Biochemist: The target is the bacillithiol system redox-active protein YtxJ from Paenibacillus.

Target sequence: MDMPVPLANAVEWEAAYDESFRQPLLVFKHSTQCSISSGAYDELSSWLEDAVTLSLKPVMVLVPENRIVADAIAERLLVKHESPQLLLVDGGKVSWSASHWRITYSTLDEHLGTHCEK

Starting minibinder: GIREILNTAIDTIDEVFDEGREGEYDPEFFENMRAMRELQGLYSREEILAMAEDPVQRREMRPAIRFMEEIYRRVNQ

Computed backbone of the complex, before any changes:
């Protein structure tokens, strides 16, 4: 099961960022207290659960609890912080992103499908 | 049902932007309302309602529907 690995601090973020130079990183900024974000989480979870083979590494940042990490991600990657937000990071650069209501199973399948075998 | 929920939520969002009531919400909640206005720019109210009533299309809108349900709950608490 390739559920997103939580990032709780800068050390874990730096390690994930470094991994993006070897395998694409999928960063999910999530809030458990936000209904739109819980909907996005369910969509992402369903998409990940359908994968037989996954060639990207999903990670998650809990925005209320770890805002400093979420801000560091936005600063490093030069993208506006949004929540919920998905960022596909290839070699330290964002190649695709989606935020808010746009985080749906079909959007993931359309834009990330090359990283997933079902 | 779902039509009442969505109509209430859409009316609420429209009022927030028409009357400049952003200060009544925390910034993240307001940003999600702003994102919903983008959806309203792509689809009419009747299209949004029809999509929500169709079991297949409703799944494509899960984050939006959950947000509108939350707005409805806040209005009716």
């Amino acid at each position: 099961m390739d559920m997103p690995v939580p990032l709780a601090n800068a050390v874990e973020w730096e390690a994930a960022y470094d991994e993006s130079f070897r395998q694409p990183l999928l960063v999910f900024k999530h809030s458990t207290q936000c209904s739109i974000s819980s909907g996005a989480y369910d969509e992402l979870s369903s998409w990940l659960e359908d994968a037989v083979t996954l060639s990207l590494k999903p990670v998650m940042v809990l925005v209320p609890e770890n805002r400093i990490v979420a801000d560091a991600i936005a600063e490093r990657l030069l993208v506006k912080h949004e929540s919920p937000q998905l960022l596909l990071v290839d070699g330290g650069k964002v190649s695709w992103s989606a935020s808010h209501w746009r985080i749906t199973y079909s959007t993931l399948d359309e834009h990330l499908g090359t990283h997933c075998e079902k | 049902g779902i039509r009442e929920i969505l109509n209430t939520a859409i009316d609420t969002i429209d009022e927030v932007f028409d009357e400049g009531r952003e200060g009544e919400y925390d910034p993240e909640f307001f940003e999600n309302m702003r994102a919903m206005r983008e959806l309203q720019g792509l689809y009419s109210r009747e299209e949004i309602l029809a999509m929500a009533e169709d079991p297949v299309q409703r799944r494509e809108m899960r984050p939006a529907i959950r947000f509108m349900e939350e707005i409805y709950r806040r209005v009716n608490q």

Structural biologist: All the structures and binding outcomes here come from prediction rather than measurement.

Biochemist: Does the binder swap Glu70→Asn loosen its hold on the target?

Structural biologist: Yes, the predicted hold is greatly reduced. Glu70, in the binder's fourth helix, rests against target Ser35. Shorter, neutral asparagine may not reach it, but the mutant has no reliable docking to inspect.

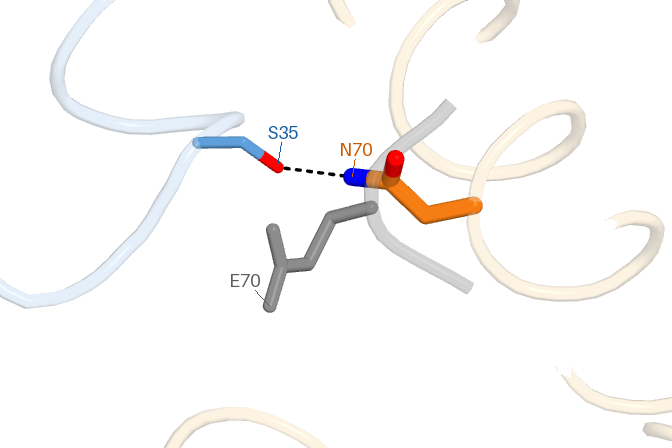
Glu70→Asn beside target Ser35, with the old side chain gray, the new one orange and the target blue. Throughout, dashed lines are the polar contacts of just the one model drawn; the text counts only contacts that most of the models share.

Biochemist: Does Asn32→Gln give better affinity than our baseline, the starting design?

Structural biologist: No, far poorer predicted affinity. Asn32, in the binder's second helix, touches target Ile36 and hydrogen-bonds to target His100 and the Ser83 backbone. The mutant cannot be placed convincingly; an extra methylene may misalign the amide.

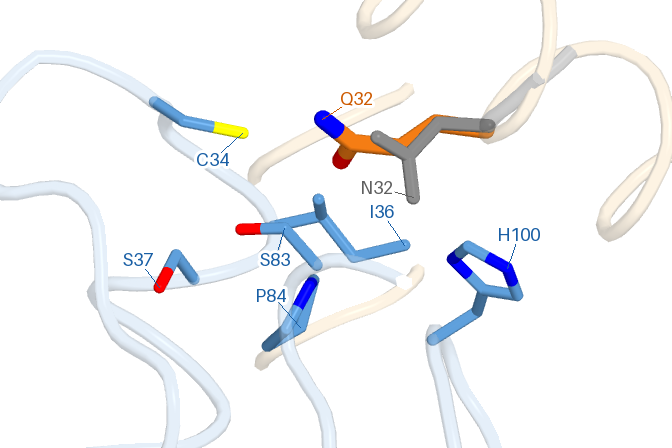
Asn32→Gln laid onto the earlier pose, near target Ile36, Ser83 and His100.

Biochemist: Does Ala35→Glu make a weaker binder?

Structural biologist: Yes, much weaker in prediction, with no dependable binding mode. Ala35, in helix two, lies against target His100 and makes a backbone hydrogen bond to target Trp101. A long, charged side chain probably fits badly there.

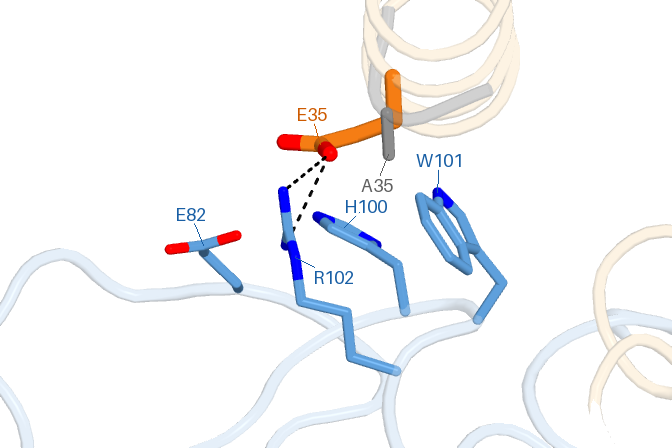
Ala35→Glu near target Glu82, His100 and Trp101.

Biochemist: Do Glu60→Asp and Phe67→Ile together, both in helix four, reduce the hold?

Structural biologist: No, the modelled hold becomes firmer, and this is the new baseline. Asp60 keeps the hydrogen bond to target Ser106. Phe67 touched target Ile36, whereas Ile67 meets Trp101 too, perhaps fitting that hydrophobic surface better.

Elsewhere, binder Glu31 gains a salt bridge to target Lys80, and binder Glu28 and Phe29 gain packing while Leu42, Arg62 and Pro63 lose some. This mutant cannot apportion credit between the swaps.

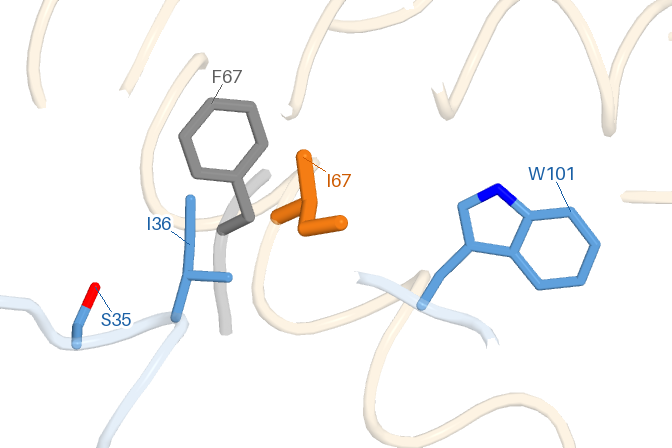
Phe67→Ile near target Ile36 and Trp101.

Biochemist: Does Asn32→Gln improve affinity on this baseline?

Structural biologist: No, computed affinity is poorer. Glutamine keeps the contacts with target Ile36, His100 and Ser83, even adding a hydrogen bond to His100. But binder Glu28 loses target Ser83, and binder Pro63 loses target Glu43, suggesting that the extra length shifts the interface.

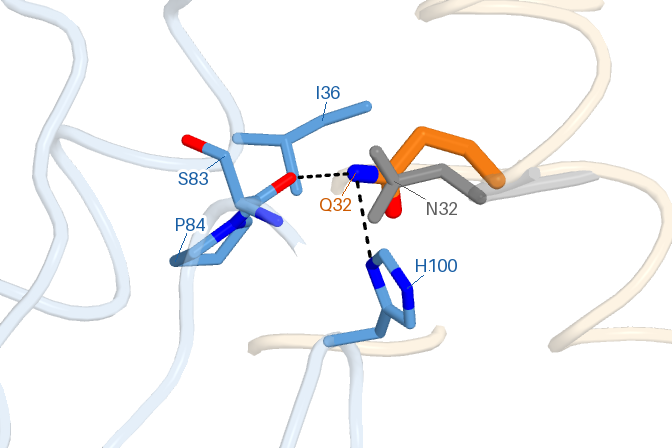
Asn32→Gln among target Ile36, Ser83 and His100.

Biochemist: Is the binder weaker with Ala35→Glu plus Asp60→Asn?

Structural biologist: Yes, it is predicted to be far weaker. Without a trustworthy complex, the fate of their contacts with target His100, Trp101 and Ser106 is unknown. Glu35 was damaging alone, so I cannot judge Asn60.

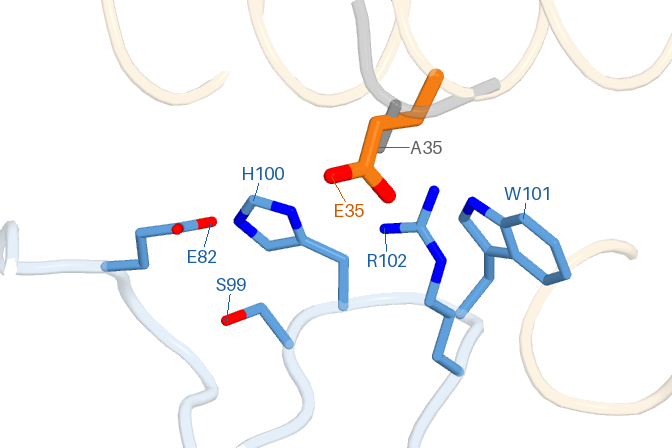
Ala35→Glu beside target His100, Trp101 and Arg102.

Biochemist: Does the reversal Asp60→Glu reduce the hold?

Structural biologist: Yes, the predicted hold is reduced, which isolates a benefit from Asp60. Both acids hydrogen-bond to target Ser106, so the contacts don't explain it. Possibly the shorter one gives up less freedom on binding.

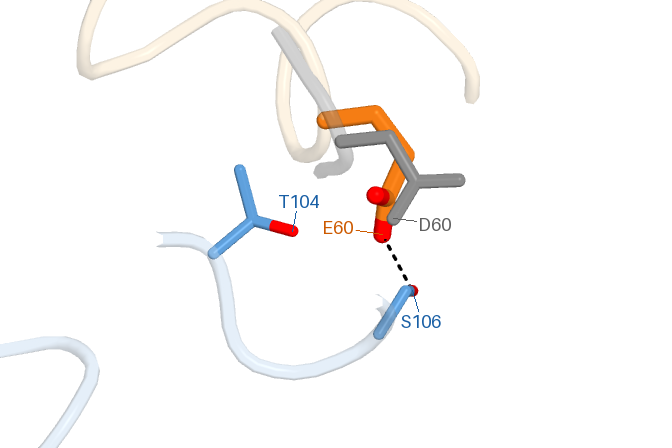
Asp60→Glu near target Thr104 and Ser106.

Biochemist: Does Leu42→Gln give better affinity than the baseline?

Structural biologist: No, poorer modelled affinity. Leu42, in helix two, only grazes target Trp101; glutamine grazes Trp101 and Arg102. Such faint contacts offer no clear explanation.

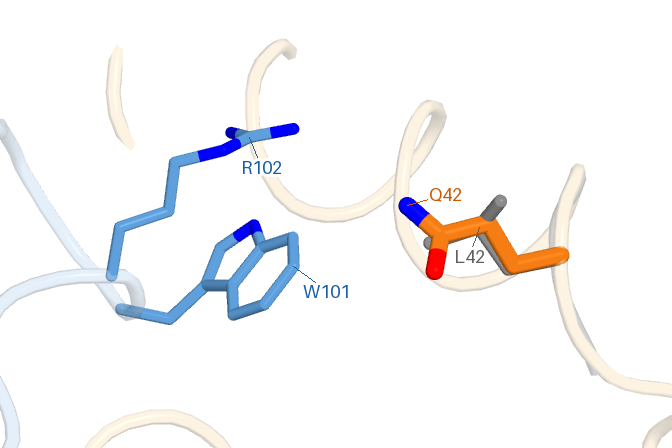
Leu42→Gln near target Trp101 and Arg102.

Biochemist: Do Asn32→Thr and Ile67→Val make a weaker binder?

Structural biologist: Yes, much weaker by prediction, with no settled placement. Threonine may miss asparagine's bond to the target Ser83 backbone, and valine offers less surface to target Ile36 and Trp101. Either could be responsible.

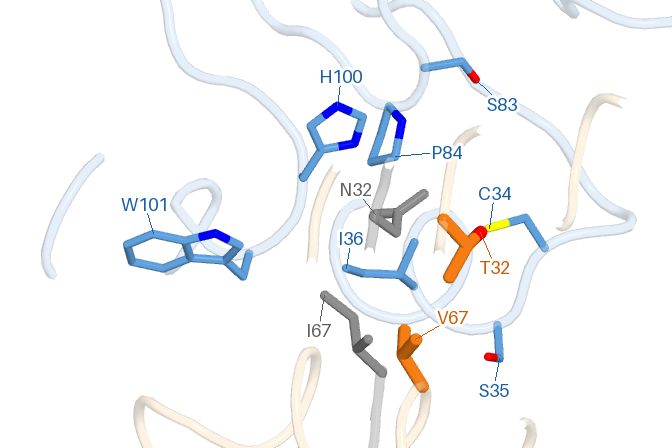
Asn32→Thr and Ile67→Val near target Ile36, Ser83 and Trp101.

Biochemist: Does Glu31→Ser with Asn32→Met loosen the hold?

Structural biologist: Yes, the computed hold drops sharply, and the docking is uncertain. In helix two, serine cannot reproduce the salt bridge to target Lys80, and methionine lacks the amide that bonds to target Ser83. Both losses may matter.

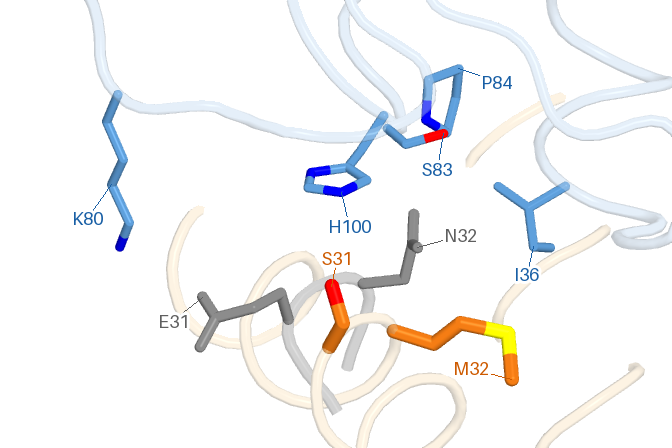
Glu31→Ser and Asn32→Met near target Lys80, Ser83 and His100.

Biochemist: Is affinity better with Glu31→Asp and Ala35→Leu?

Structural biologist: No, expected affinity is far poorer, and no convincing complex emerges. Aspartate keeps the charge but may fall short of target Lys80, while leucine may crowd target His100 where alanine fitted.

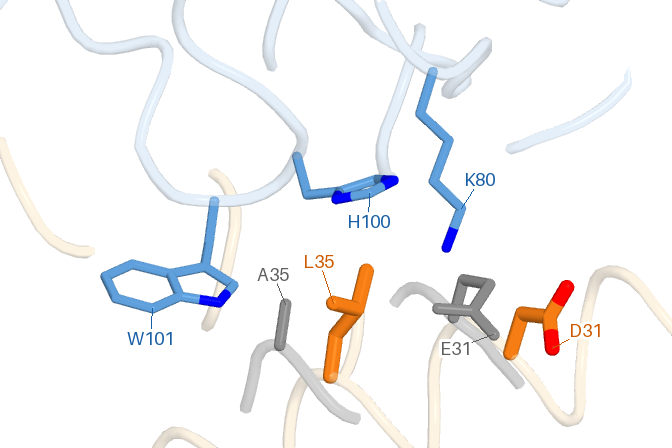
Glu31→Asp and Ala35→Leu near target Lys80, His100 and Trp101.

Biochemist: Does Asn32→Ser weaken the binder?

Structural biologist: Yes, predicted binding is much weaker. Serine only brushes target Ile36 and His100 and loses the Ser83 backbone bond. Binder Glu28 also lets go of Ser83, and binder Glu70 loses a hydrogen bond to target Ser35. Serine seems too short, as glutamine seems too long.

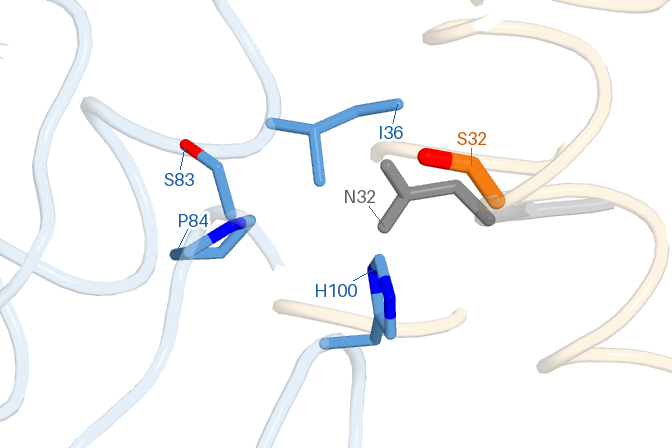
Asn32→Ser among target Ile36, Ser83 and His100.

Biochemist: Do Ile67→Lys and Arg73→Leu reduce the hold?

Structural biologist: Yes, the modelled hold falls greatly, leaving no reliable arrangement. Arg73, in helix four, had no consistent target contact, so I suspect lysine's charge against hydrophobic target Ile36 and Trp101, though neither swap is isolated.

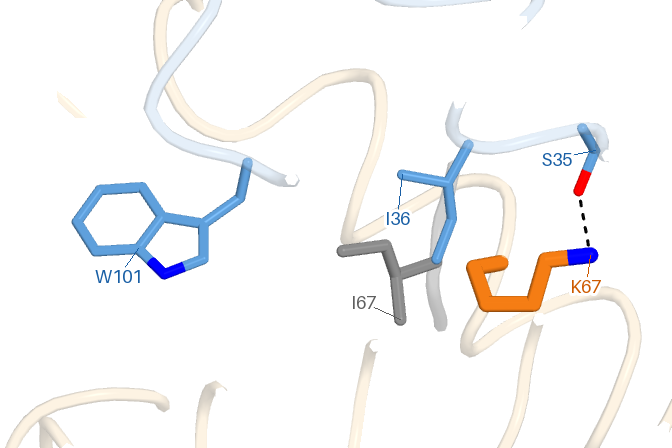
Ile67→Lys near target Ile36 and Trp101.

Biochemist: Does Ala35→Ser give better affinity than the baseline?

Structural biologist: Yes, better predicted affinity, so it joins the baseline. Binder Ser35 keeps alanine's packing against target His100 and backbone bond to Trp101. It is apparently small enough to fit, but the unchanged contacts don't explain the gain.

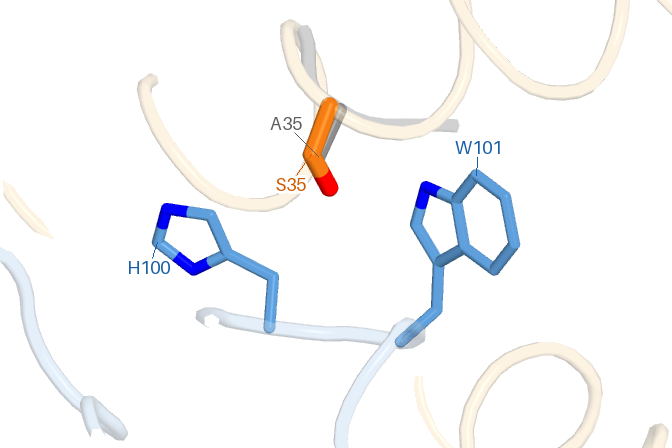
Ala35→Ser beside target His100 and Trp101.

Biochemist: Is the binder weaker with Asn32→Ser and Ile67→Val?

Structural biologist: Yes, far weaker in the model, with no credible docking. Both swaps trim side chains touching target Ile36. Ser32 alone was already very costly, so valine's effect stays unresolved.

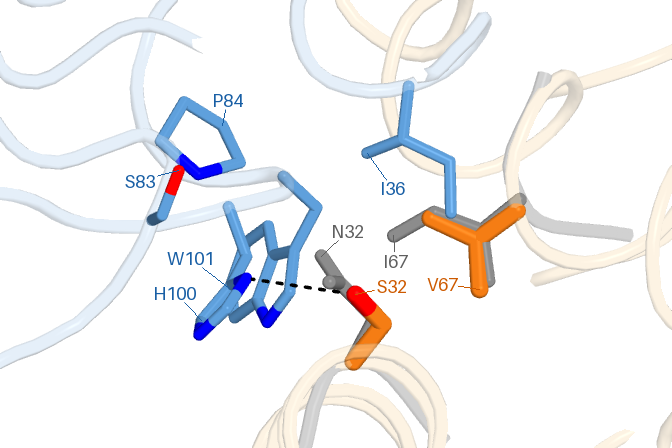
Asn32→Ser and Ile67→Val near target Ile36, His100 and Trp101.

Biochemist: With binder Ser35 in place, does Asn32→Gln reduce the hold?

Structural biologist: Yes, the expected hold is reduced. Glutamine retains the packing and the target Ser83 bond, but lacks the hydrogen bond asparagine makes here to target His100. Binder Arg66 loses its salt bridge to target Asp42, binder Glu70 loses its bond to target Ser35, and binder Arg34 approaches the similarly positive target Lys80. Again, extra length seems to disturb distant contacts.

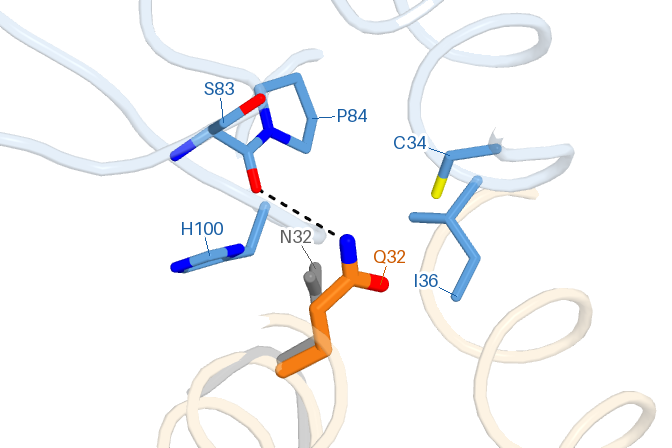
Asn32→Gln near target Ile36, Ser83 and His100.

Biochemist: Does Pro63→Ile give better affinity than the baseline?

Structural biologist: Yes, better computed affinity, and the swap is kept. Pro63, in helix four, touched target Glu43, Trp101 and Thr104; isoleucine touches Gly39, Glu43 and Trp101. Its branched side chain may fill the space over the glycine.

Binder Arg66 gains a hydrogen bond to the target Ser35 backbone, although binder Glu70 loses its bond to that serine and binder Ile67 leaves target Trp101.

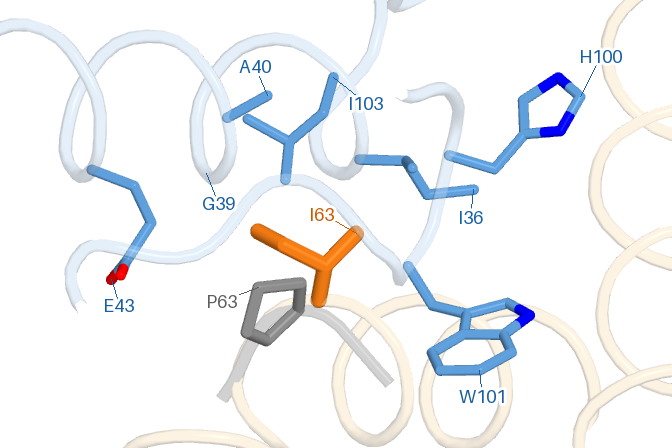
Pro63→Ile near target Gly39, Glu43 and Trp101.

Biochemist: Which design is best overall?

Structural biologist: The one carrying Ala35→Ser, Glu60→Asp, Pro63→Ile and Phe67→Ile. It is predicted to bind far better than the start, with a confidently modelled interface.

Final sequence: GIREILNTAIDTIDEVFDEGREGEYDPEFFENMRSMRELQGLYSREEILAMAEDPVQRRDMRIAIRIMEEIYRRVNQ

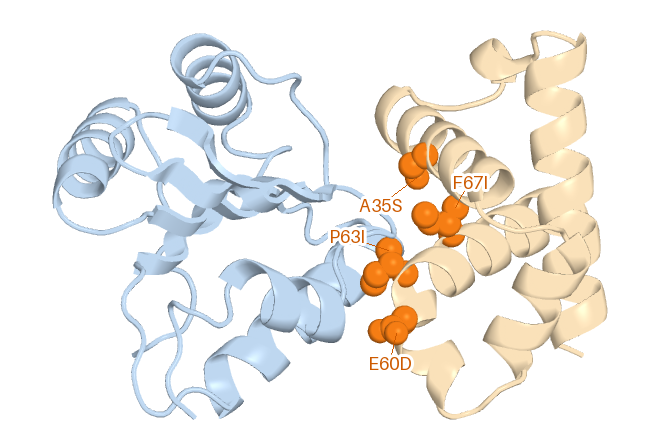
The final complex, with the target pale blue, the binder pale orange and side chains that differ from the start as orange spheres.

Biochemist: What does this target want from a binder?

Structural biologist: The predictions favor two helices fitted around target Ile36, His100 and Trp101. In binder helix two, they favor asparagine at 32, whose amide reaches the target Ser83 backbone, and a small residue at 35, serine over alanine. Binder Phe29 covers target Ile36, while binder Met36 and Leu39 cover Trp101. In helix four, they favor aspartate at 60 and isoleucine at 63. Isoleucine also suits 67, though its separate contribution is unknown.

Around that core, binder Glu31, Glu38, Arg62 and Arg66 pair with target Lys80, Arg102, Glu43 and Asp42 respectively, although no mutant isolates these salt bridges.

The predictions argue against lengthening or shortening binder Asn32, and against glutamate at 35, glutamine at 42 or asparagine at 70. Leucine at 35 and lysine at 67 also look risky, but that evidence comes only from paired swaps.